The target is a glutaredoxin domain-containing protein from Pseudomonadota, and the sequence used here may be just one domain of it. The site of interest combines a helical stretch with neighbouring strands and loops, and the binder is a nanobody, numbered sequentially along its chain rather than by an antibody scheme. Every structure and outcome below is computed, and none comes from a measurement.

The target sequence: MNAPGAPVSATPLRSLLGLVTAVVVGSAAVQGFQWWSRERLGAQVAAVARPGDIHMIASVTCIYCAAARAWFDENRVPFTECLIERDATCAAKYNALMAPGTPVMLVRGQRLLGFNAQAIADALERRPPLQPQPTT

The starting nanobody: QVQLVESGGGLVQPGGRLRLSCAASGFTTDKVIVQWYRQSPGTERELVAAIFFDEDFTDYGDSVKGRFTISRDNAKTTVYLEMNSLKPEDTATYYCSAWAGTRQYWGRGTQVTVSS

Co-folded model of the target and the binder:
């Protein structure tokens, strides 16, 4: 049997553990920054979105609709929602959009397929330049 | 007692234009969706355009984007389909459709024929 107190070869194993640790820490830092950037996006959307800007056409069993709803609620983003199974007008909107699935977002008159917080933010910024923003 | 009456169809040369009207009455809600469909003989009914009264939103089928415009009057009782740059493949019976509550209503249709 191996000697129980014998050190594992310290130089190659420590170097391997150091490399693995560096990759894990580096990956976690990148993932943390990406997560934090997405959370800041929620605050940006909440700052510019007004009631009536965002309407979600959804389905009862839609996992991405549930994710979108949770994201809107968590970030205090005003939105409205209708369910295609429970509202004939909602189903007609879904069919009229010829969309491949739910959710479908209507953002200031722009159709977005699926839930993408960056796409929502971009659509809010692309609004027609009919009125200049007020100066402070 | 929702009623939809289409008008404005006719014969037009390729590249021409027509304006279809859908006179709508009997709605009891402002949550109305009006749609234009078209159907050629031997084909399925095709969605052409839609307007949502409770949203500031319109949308179009791919084959008509940039050529057709759906709109409504200020009284919200008539919906229009402006058809520009008409092609022979636009020849069809055009139907106005509306949702009022849980029910979809249809007009009788108006014929549009595009030929040289």
């Amino acid at each position: 049997m191996n000697a129980p107190g014998a050190p594992v070869s310290a130089t190659p194993l420590r170097s391997l553990l150091g490399l693995v640790t560096a990759v894990v820490v580096g990956s976690a830092a990148v993932q943390g920054f990406q997560w934090w950037s997405r959370e800041r996006l929620g605050a940006q959307v909440a700052a510019v979105a007004r009631p009536g800007d965002i309407h979600m056409i959804a389905s009862v069993t839609c996992i991405y609709c549930a994710a979108a709803r949770a994201w809107f609620d968590e970030n205090r983003v005003p939105f409205t929602e209708c369910l295609i199974e429970r509202d004939a007008t909602c189903a007609a909107k879904y069919n009229a959009l010829m969309a491949p699935g739910t959710p479908v977002m209507l953002v200031r008159g722009q159709r977005l397929l699926g839930f993408n917080a960056q796409a929502i933010a971009d659509a809010l910024e692309r609004r027609p330049p009919l009125q200049p923003q007020p100066t402070t | 007692q929702v009623q939809l009456v289409e008008s404005g169809g006719g014969l037009v040369q390729p590249g021409g234009r027509l304006r279809l009207s859908c006179a709508a009455s009997g709605f009891t809600t402002d949550k109305v969706i009006v749609q234009w469909y078209r159907q050629s003989p031997g084909t399925e009914r095709e969605l052409v355009a839609a307007i949502f009264f409770d949203e500031d939103f319109t949308d179009y089928g791919d084959s008509v984007k940039g050529r057709f415009t759906i709109s409504r009057d200020n009284a919200k009782t008539t919906v229009y389909l402006e058809m520009n740059s008409l092609k022979p493949e636009d020849t069809a019976t055009y139907y106005c459709s509306a949702w009022a509550g849980t029910r979809q209503y249809w007009g009788r249709g108006t014929q549009v024929t595009v030929s040289s």

The model cannot place this starting design on the target with any confidence. Each step makes one or more replacements in the incumbent, the best design so far, and is judged against it.

The first step makes three replacements in the nanobody: K to D at position 31 in CDR1, D to P at position 59 in CDR2, and W to T at position 99 in CDR3. Predicted affinity increases, and this becomes the incumbent. A defined complex now appears, with all three new residues against the target's helical stretch. D31 forms a salt bridge with target K93 and rests against T89, though it also sits near the like charge of D87. P59 lies against target A96, and T99 against A88 and A92. An acid plausibly suits K93 better than another lysine would, and compact side chains can approach an alanine-rich surface closely, but the three replacements cannot be credited separately.

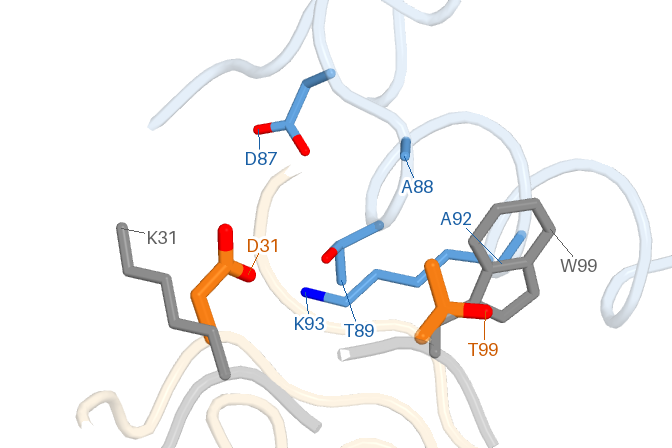
W to T at position 99 and K to D at position 31 beside target D87, A88, T89, A92 and K93, with old side chains in gray, new ones in orange and target residues in blue. Only one of the repeated predictions is pictured each time, with dashes for its possible hydrogen bonds; the text follows the consensus of the predictions, so the two can differ.

Next comes F to I at position 52, in CDR2. The result is far less likely to bind, by the model, and is dropped. The incumbent's F52 lies against target K93, A96, L97 and L106, a largely nonpolar patch if one includes the lysine's hydrocarbon stem. With isoleucine there, no reliable complex emerges. Since both residues are hydrophobic, the patch probably needs the reach and flat face of the ring as well.

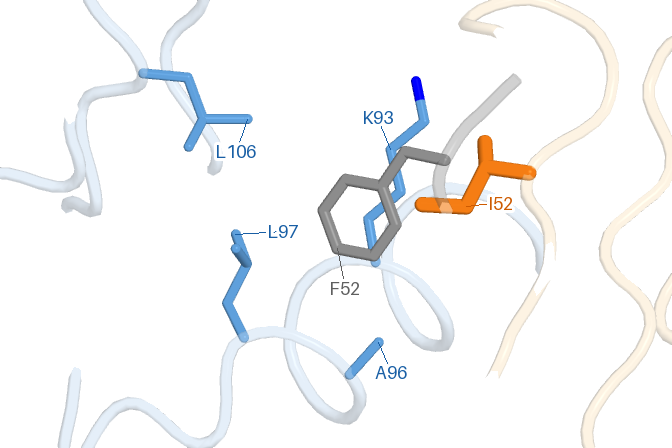
F to I at position 52, with target K93, A96, L97 and L106.

The following step pairs T to I at position 99 with R to N at position 103, both in CDR3. Predicted affinity decreases, so neither is kept. T99 sits against target A88 and A92, whereas R103 has no consistent partner, and the variant has no dependable placement. The larger, wholly nonpolar isoleucine may fit poorly against the helix, but an indirect effect from position 103 is also possible.

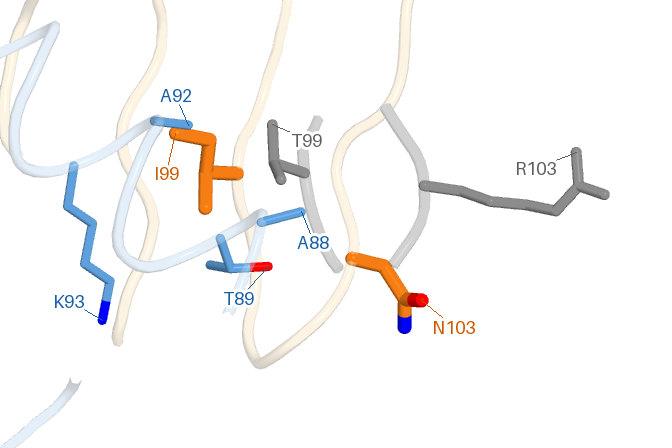
T to I at position 99 and R to N at position 103, with target A88, T89, A92 and K93.

With F to H at position 52, the nanobody is less likely to bind, by the model, and the incumbent stays. The fit against target K93, A96, L97 and L106 gives way to an uncertain placement. Histidine keeps a flat ring and costs less than isoleucine did, but it is smaller and more polar than phenylalanine, which probably makes it a weaker partner for the leucines.

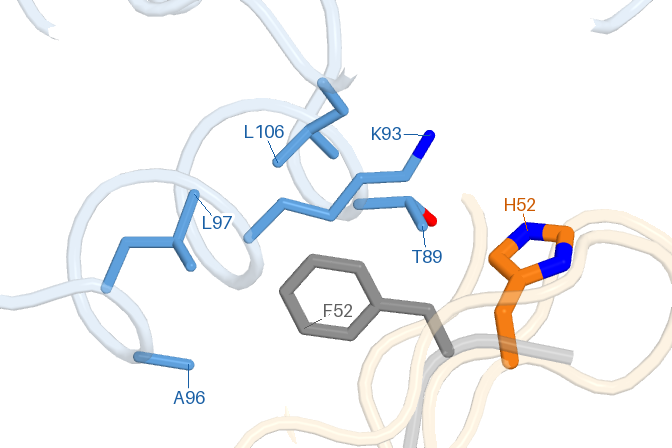
F to H at position 52, with target T89, K93, A96, L97 and L106.

In CDR1, D to T at position 31 decreases predicted affinity and is set aside. Threonine removes the possible repulsion from target D87, but it cannot form the salt bridge with K93, and the model no longer settles on a complex. This suggests that the attraction to the lysine is worth more than the nearby like charge costs.

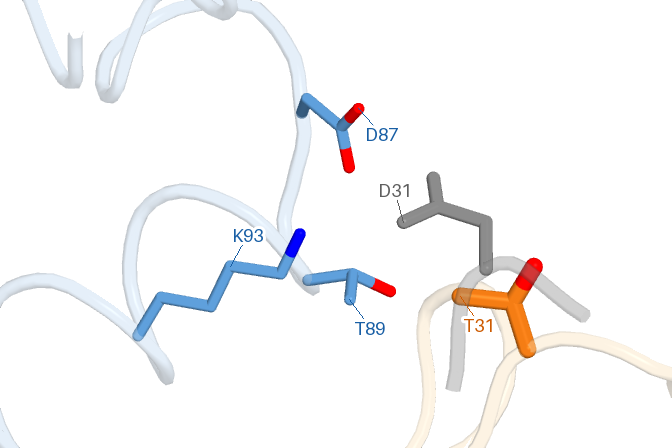
D to T at position 31, with target D87, T89 and K93.

Three replacements then arrive together: I to R at position 33 and Q to M at position 35, in CDR1, and D to E at position 54, in CDR2. Predicted affinity decreases sharply, and all are discarded. In the incumbent, I33 nestles against target A92 and K93, Q35 grazes A92, and D54 makes another salt bridge with K93. The variant has no trustworthy placement. Arginine is a natural suspect, since it brings bulk and positive charge beside a lysine, but this step does not isolate it.

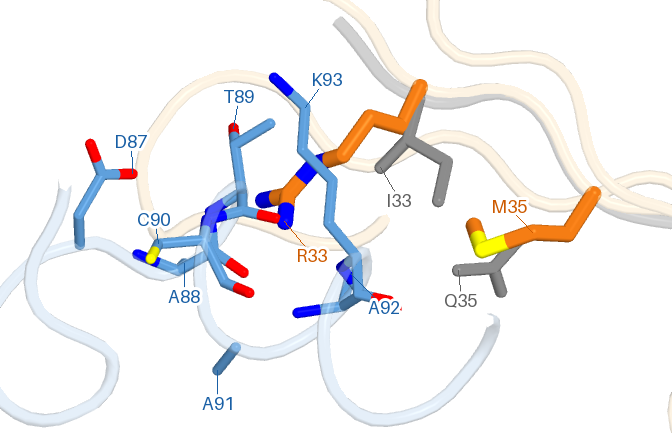
I to R at position 33 and Q to M at position 35, laid onto the earlier design's pose, with target D87, A88, T89, C90, A91, A92 and K93.

Back in CDR3, T to Y at position 99 leaves the nanobody much less likely to bind, by the model, so threonine stays. Where T99 fits against target A88 and A92, tyrosine yields no convincing complex. There is probably too little room for a large ring against this helix, a reading consistent with the tryptophan in the starting design.

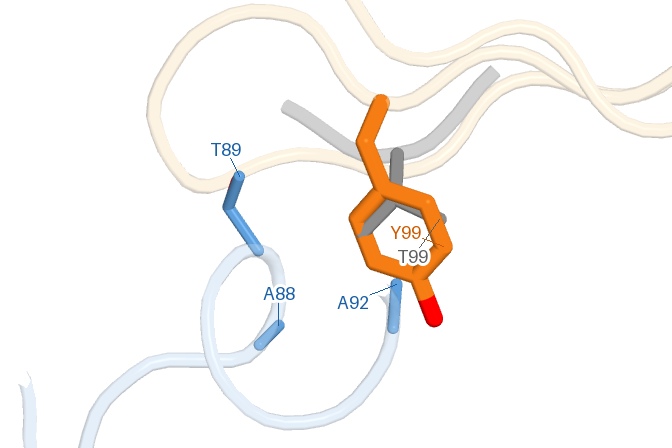
T to Y at position 99, with target A88, T89 and A92.

The next step combines V to G at position 32, in CDR1, with F to V at position 57, in CDR2. Predicted affinity increases, and the pair enters the incumbent. V32 only brushed target T89, and G32 brushes T89 and K93. F57 lay against target L97, L106 and G109, of which V57 keeps only G109.

Other contacts shift too. The nanobody's G101 gains a hydrogen bond between its backbone and that of target T89. D31 gains a backbone hydrogen bond with K93 while leaving T89 and the like charge of D87, and the nanobody's E55 loses contact with target H55. Smaller residues may let the loops settle differently, though which replacement matters is unresolved.

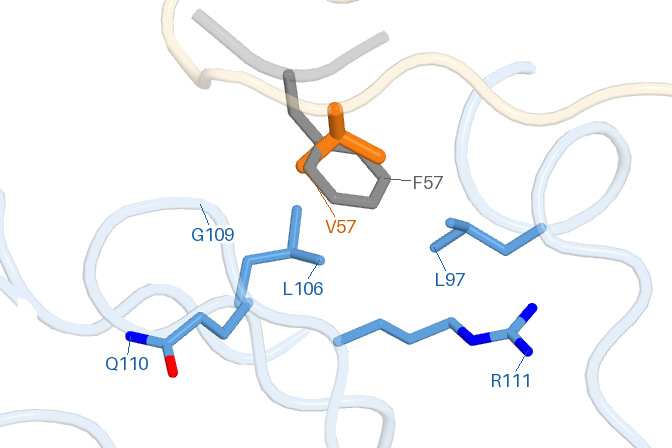
F to V at position 57, with target L97, L106, G109, Q110 and R111.

Tried alone, Q to M at position 35 leaves predicted affinity essentially unchanged and is not carried forward. Methionine makes fuller contact with target A92 than glutamine did, and the nanobody's T99 gains a hydrogen bond to T89. In exchange, T99 loses its contact with A92 and G101 loses its hydrogen bonding to T89, so gains and losses appear to cancel. This also hints that methionine was not the main trouble in the earlier triple replacement.

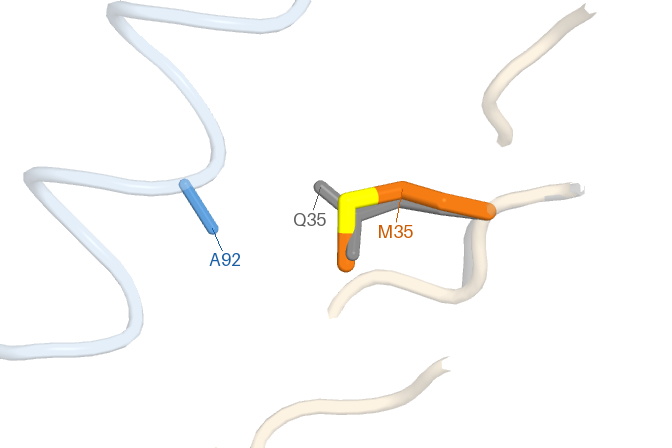
Q to M at position 35, with target A92.

F to P at position 52 brings a large decrease in predicted affinity and is rejected. In this incumbent, F52 covers target K93, L97 and L106, while the proline variant cannot be placed reliably. Proline lacks the broad aromatic face and also constrains the backbone, so it may both uncover the patch and distort CDR2.

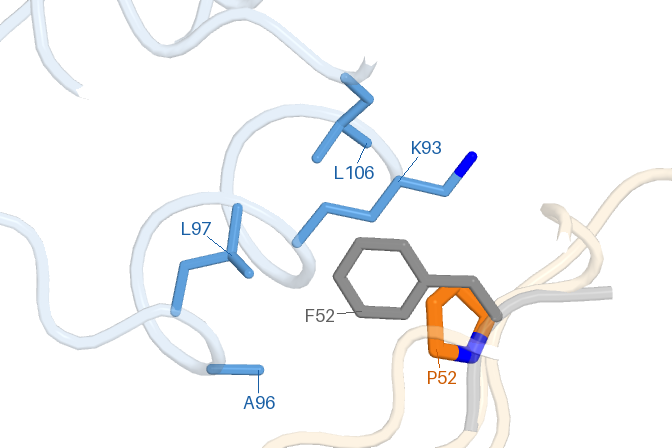
F to P at position 52, laid onto the earlier design's pose, with target K93, A96, L97 and L106.

Further along CDR2, D to L at position 56 makes the nanobody more likely to bind, by the model, and gives a new incumbent. The position is peripheral: D56 skimmed target G109 and R127, and L56 skims G109 and L130. The larger changes are nearby. The nanobody's E55 regains contact with target H55 and forms a salt bridge with K93, while D54 loses its own bridge to that lysine and G101 loses its hydrogen bonding to T89. Removing one of three consecutive acids may help the loop present E55 to the lysine.

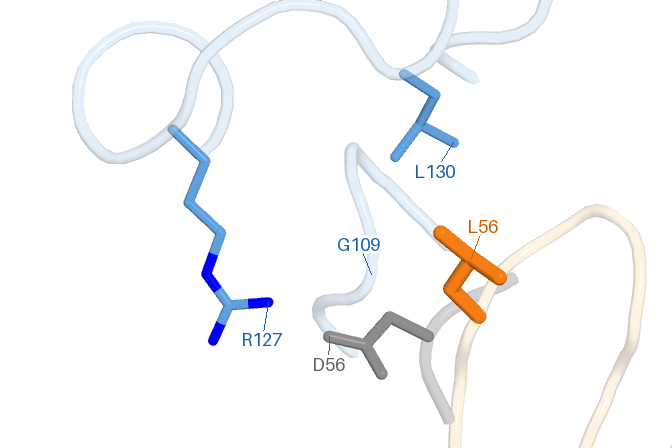
D to L at position 56, with target G109, R127 and L130.

After Q to N at position 104, in CDR3, predicted affinity decreases, and glutamine is retained. Neither residue makes a lasting contact with the target, so the contacts do not explain this result.

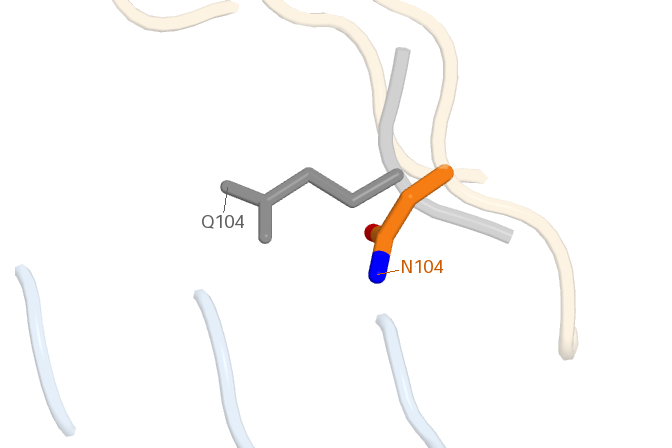
Q to N at position 104, with no target residue close enough to be drawn.

Another step joins G to I at position 32, E to T at position 55 and P to D at position 59. By the model, this variant is far less likely to bind, and it goes no further. The incumbent's G32 lightly touches target T89 and K93, E55 lies against H55 and L106 while pairing with K93, and P59 covers A96 and L97. No clear complex survives. Any of the three could be responsible: isoleucine adds bulk, threonine gives up a salt bridge, and aspartate puts a charge on a nonpolar surface.

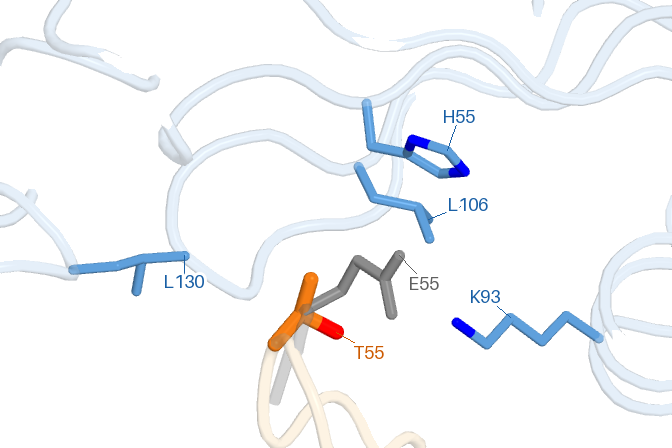
E to T at position 55, laid onto the earlier design's pose, with target H55, K93, L106 and L130.

Then come D to F at position 31, L to P at position 56 and T to K at position 99. Predicted affinity decreases steeply, and the incumbent stands. Beforehand, D31 has a backbone hydrogen bond with target K93, L56 is at the fringe near G109 and L130, and T99 meets A88 and T89. Afterwards the placement is uncertain. Losing the acid at 31 and enlarging 99 both echo earlier setbacks, and proline could bend CDR2, but their shares are unknown.

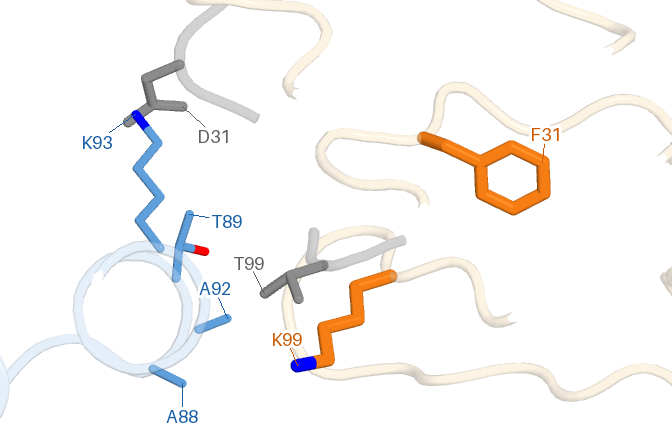
T to K at position 99 and D to F at position 31, with target A88, T89, A92 and K93.

With D to L at position 54, in CDR2, predicted affinity increases, and the replacement joins the incumbent. D54 had already lost its salt bridge, and both it and L54 only graze target L130. The visible gain is elsewhere, as the nanobody's D31 recovers its salt bridge with K93. Shedding an unpaired acid may favor that arrangement, since the leucine itself adds little direct contact.

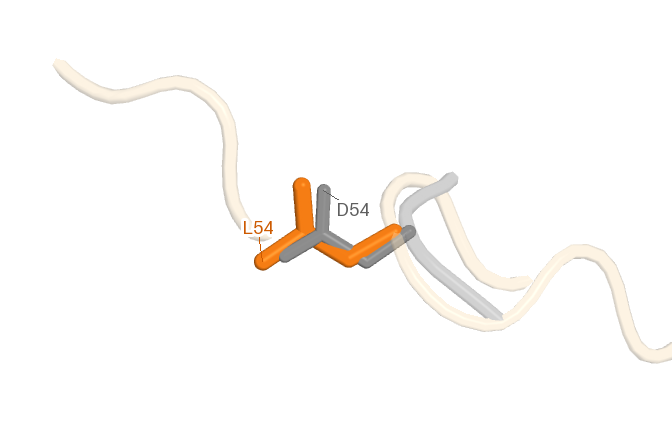
D to L at position 54, with no target residue close enough to be drawn.

I to V at position 33 is then tried with F to Y at position 52. The pair is much less likely to bind, by the model, and is not adopted. I33 sits against target A92 and K93, and F52 against K93, A96, L97 and L106, but the variant has no well-defined complex. Valine may leave a gap, or tyrosine's hydroxyl may be hard to accommodate in the nonpolar patch. The step cannot tell these apart.

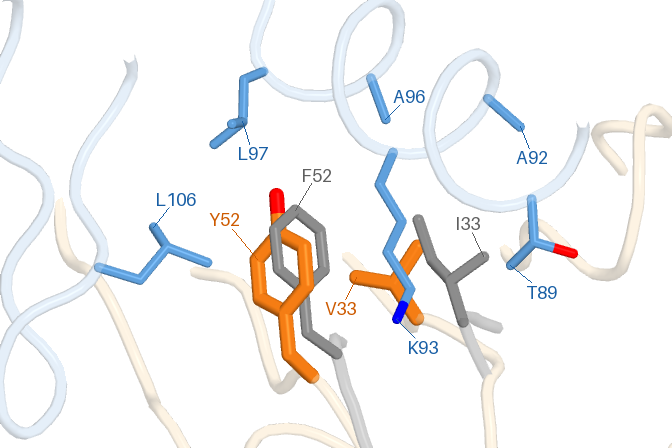
F to Y at position 52 and I to V at position 33, with target T89, A92, K93, A96, L97 and L106.

The best design overall is the incumbent formed by D to L at position 54. It differs from the start by D31, G32, L54, L56, V57, P59 and T99. It is far more likely to bind, by the model, and its interface is predicted with confidence.

The final nanobody: QVQLVESGGGLVQPGGRLRLSCAASGFTTDDGIVQWYRQSPGTERELVAAIFFLELVTPYGDSVKGRFTISRDNAKTTVYLEMNSLKPEDTATYYCSATAGTRQYWGRGTQVTVSS

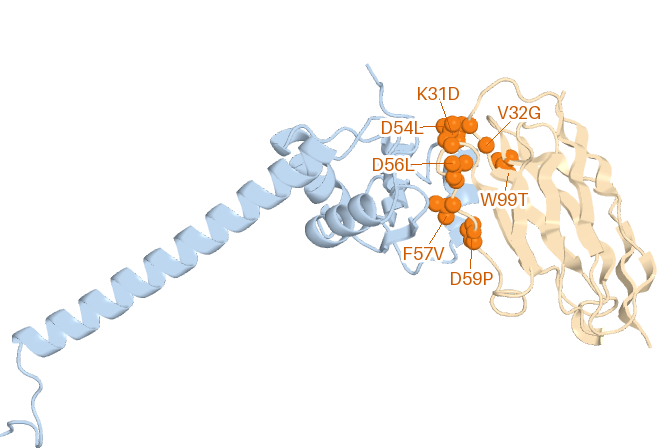
The whole final complex, with the target in pale blue, the nanobody in pale orange and the side chains that differ from the start as orange spheres.

The predictions favor a binder that surrounds target K93 with both charge and nonpolar contact. The nanobody's D31 and E55 supply the salt bridges, with E55 also lying against target H55 and L106. F52 covers target K93, A96, L97 and L106, and no alternative tried matches it. Around it, the favored design uses modest nonpolar side chains: I33 against target A92 and K93, framework L47 against A96, P59 against A96 and L97, and V57 against L106 and G109. A small residue, T99, meets target A88 and A92.

The predictions argue against replacing F52, removing the acid at 31 or putting a bulky side chain at 99. They also suggest that acids help where they pair with K93, while leucine does better than aspartate at the peripheral positions 54 and 56. Support for the particular residues at 32, 33, 55, 57 and 59 is less direct, because those positions were only ever changed in combination, and L47 was never varied.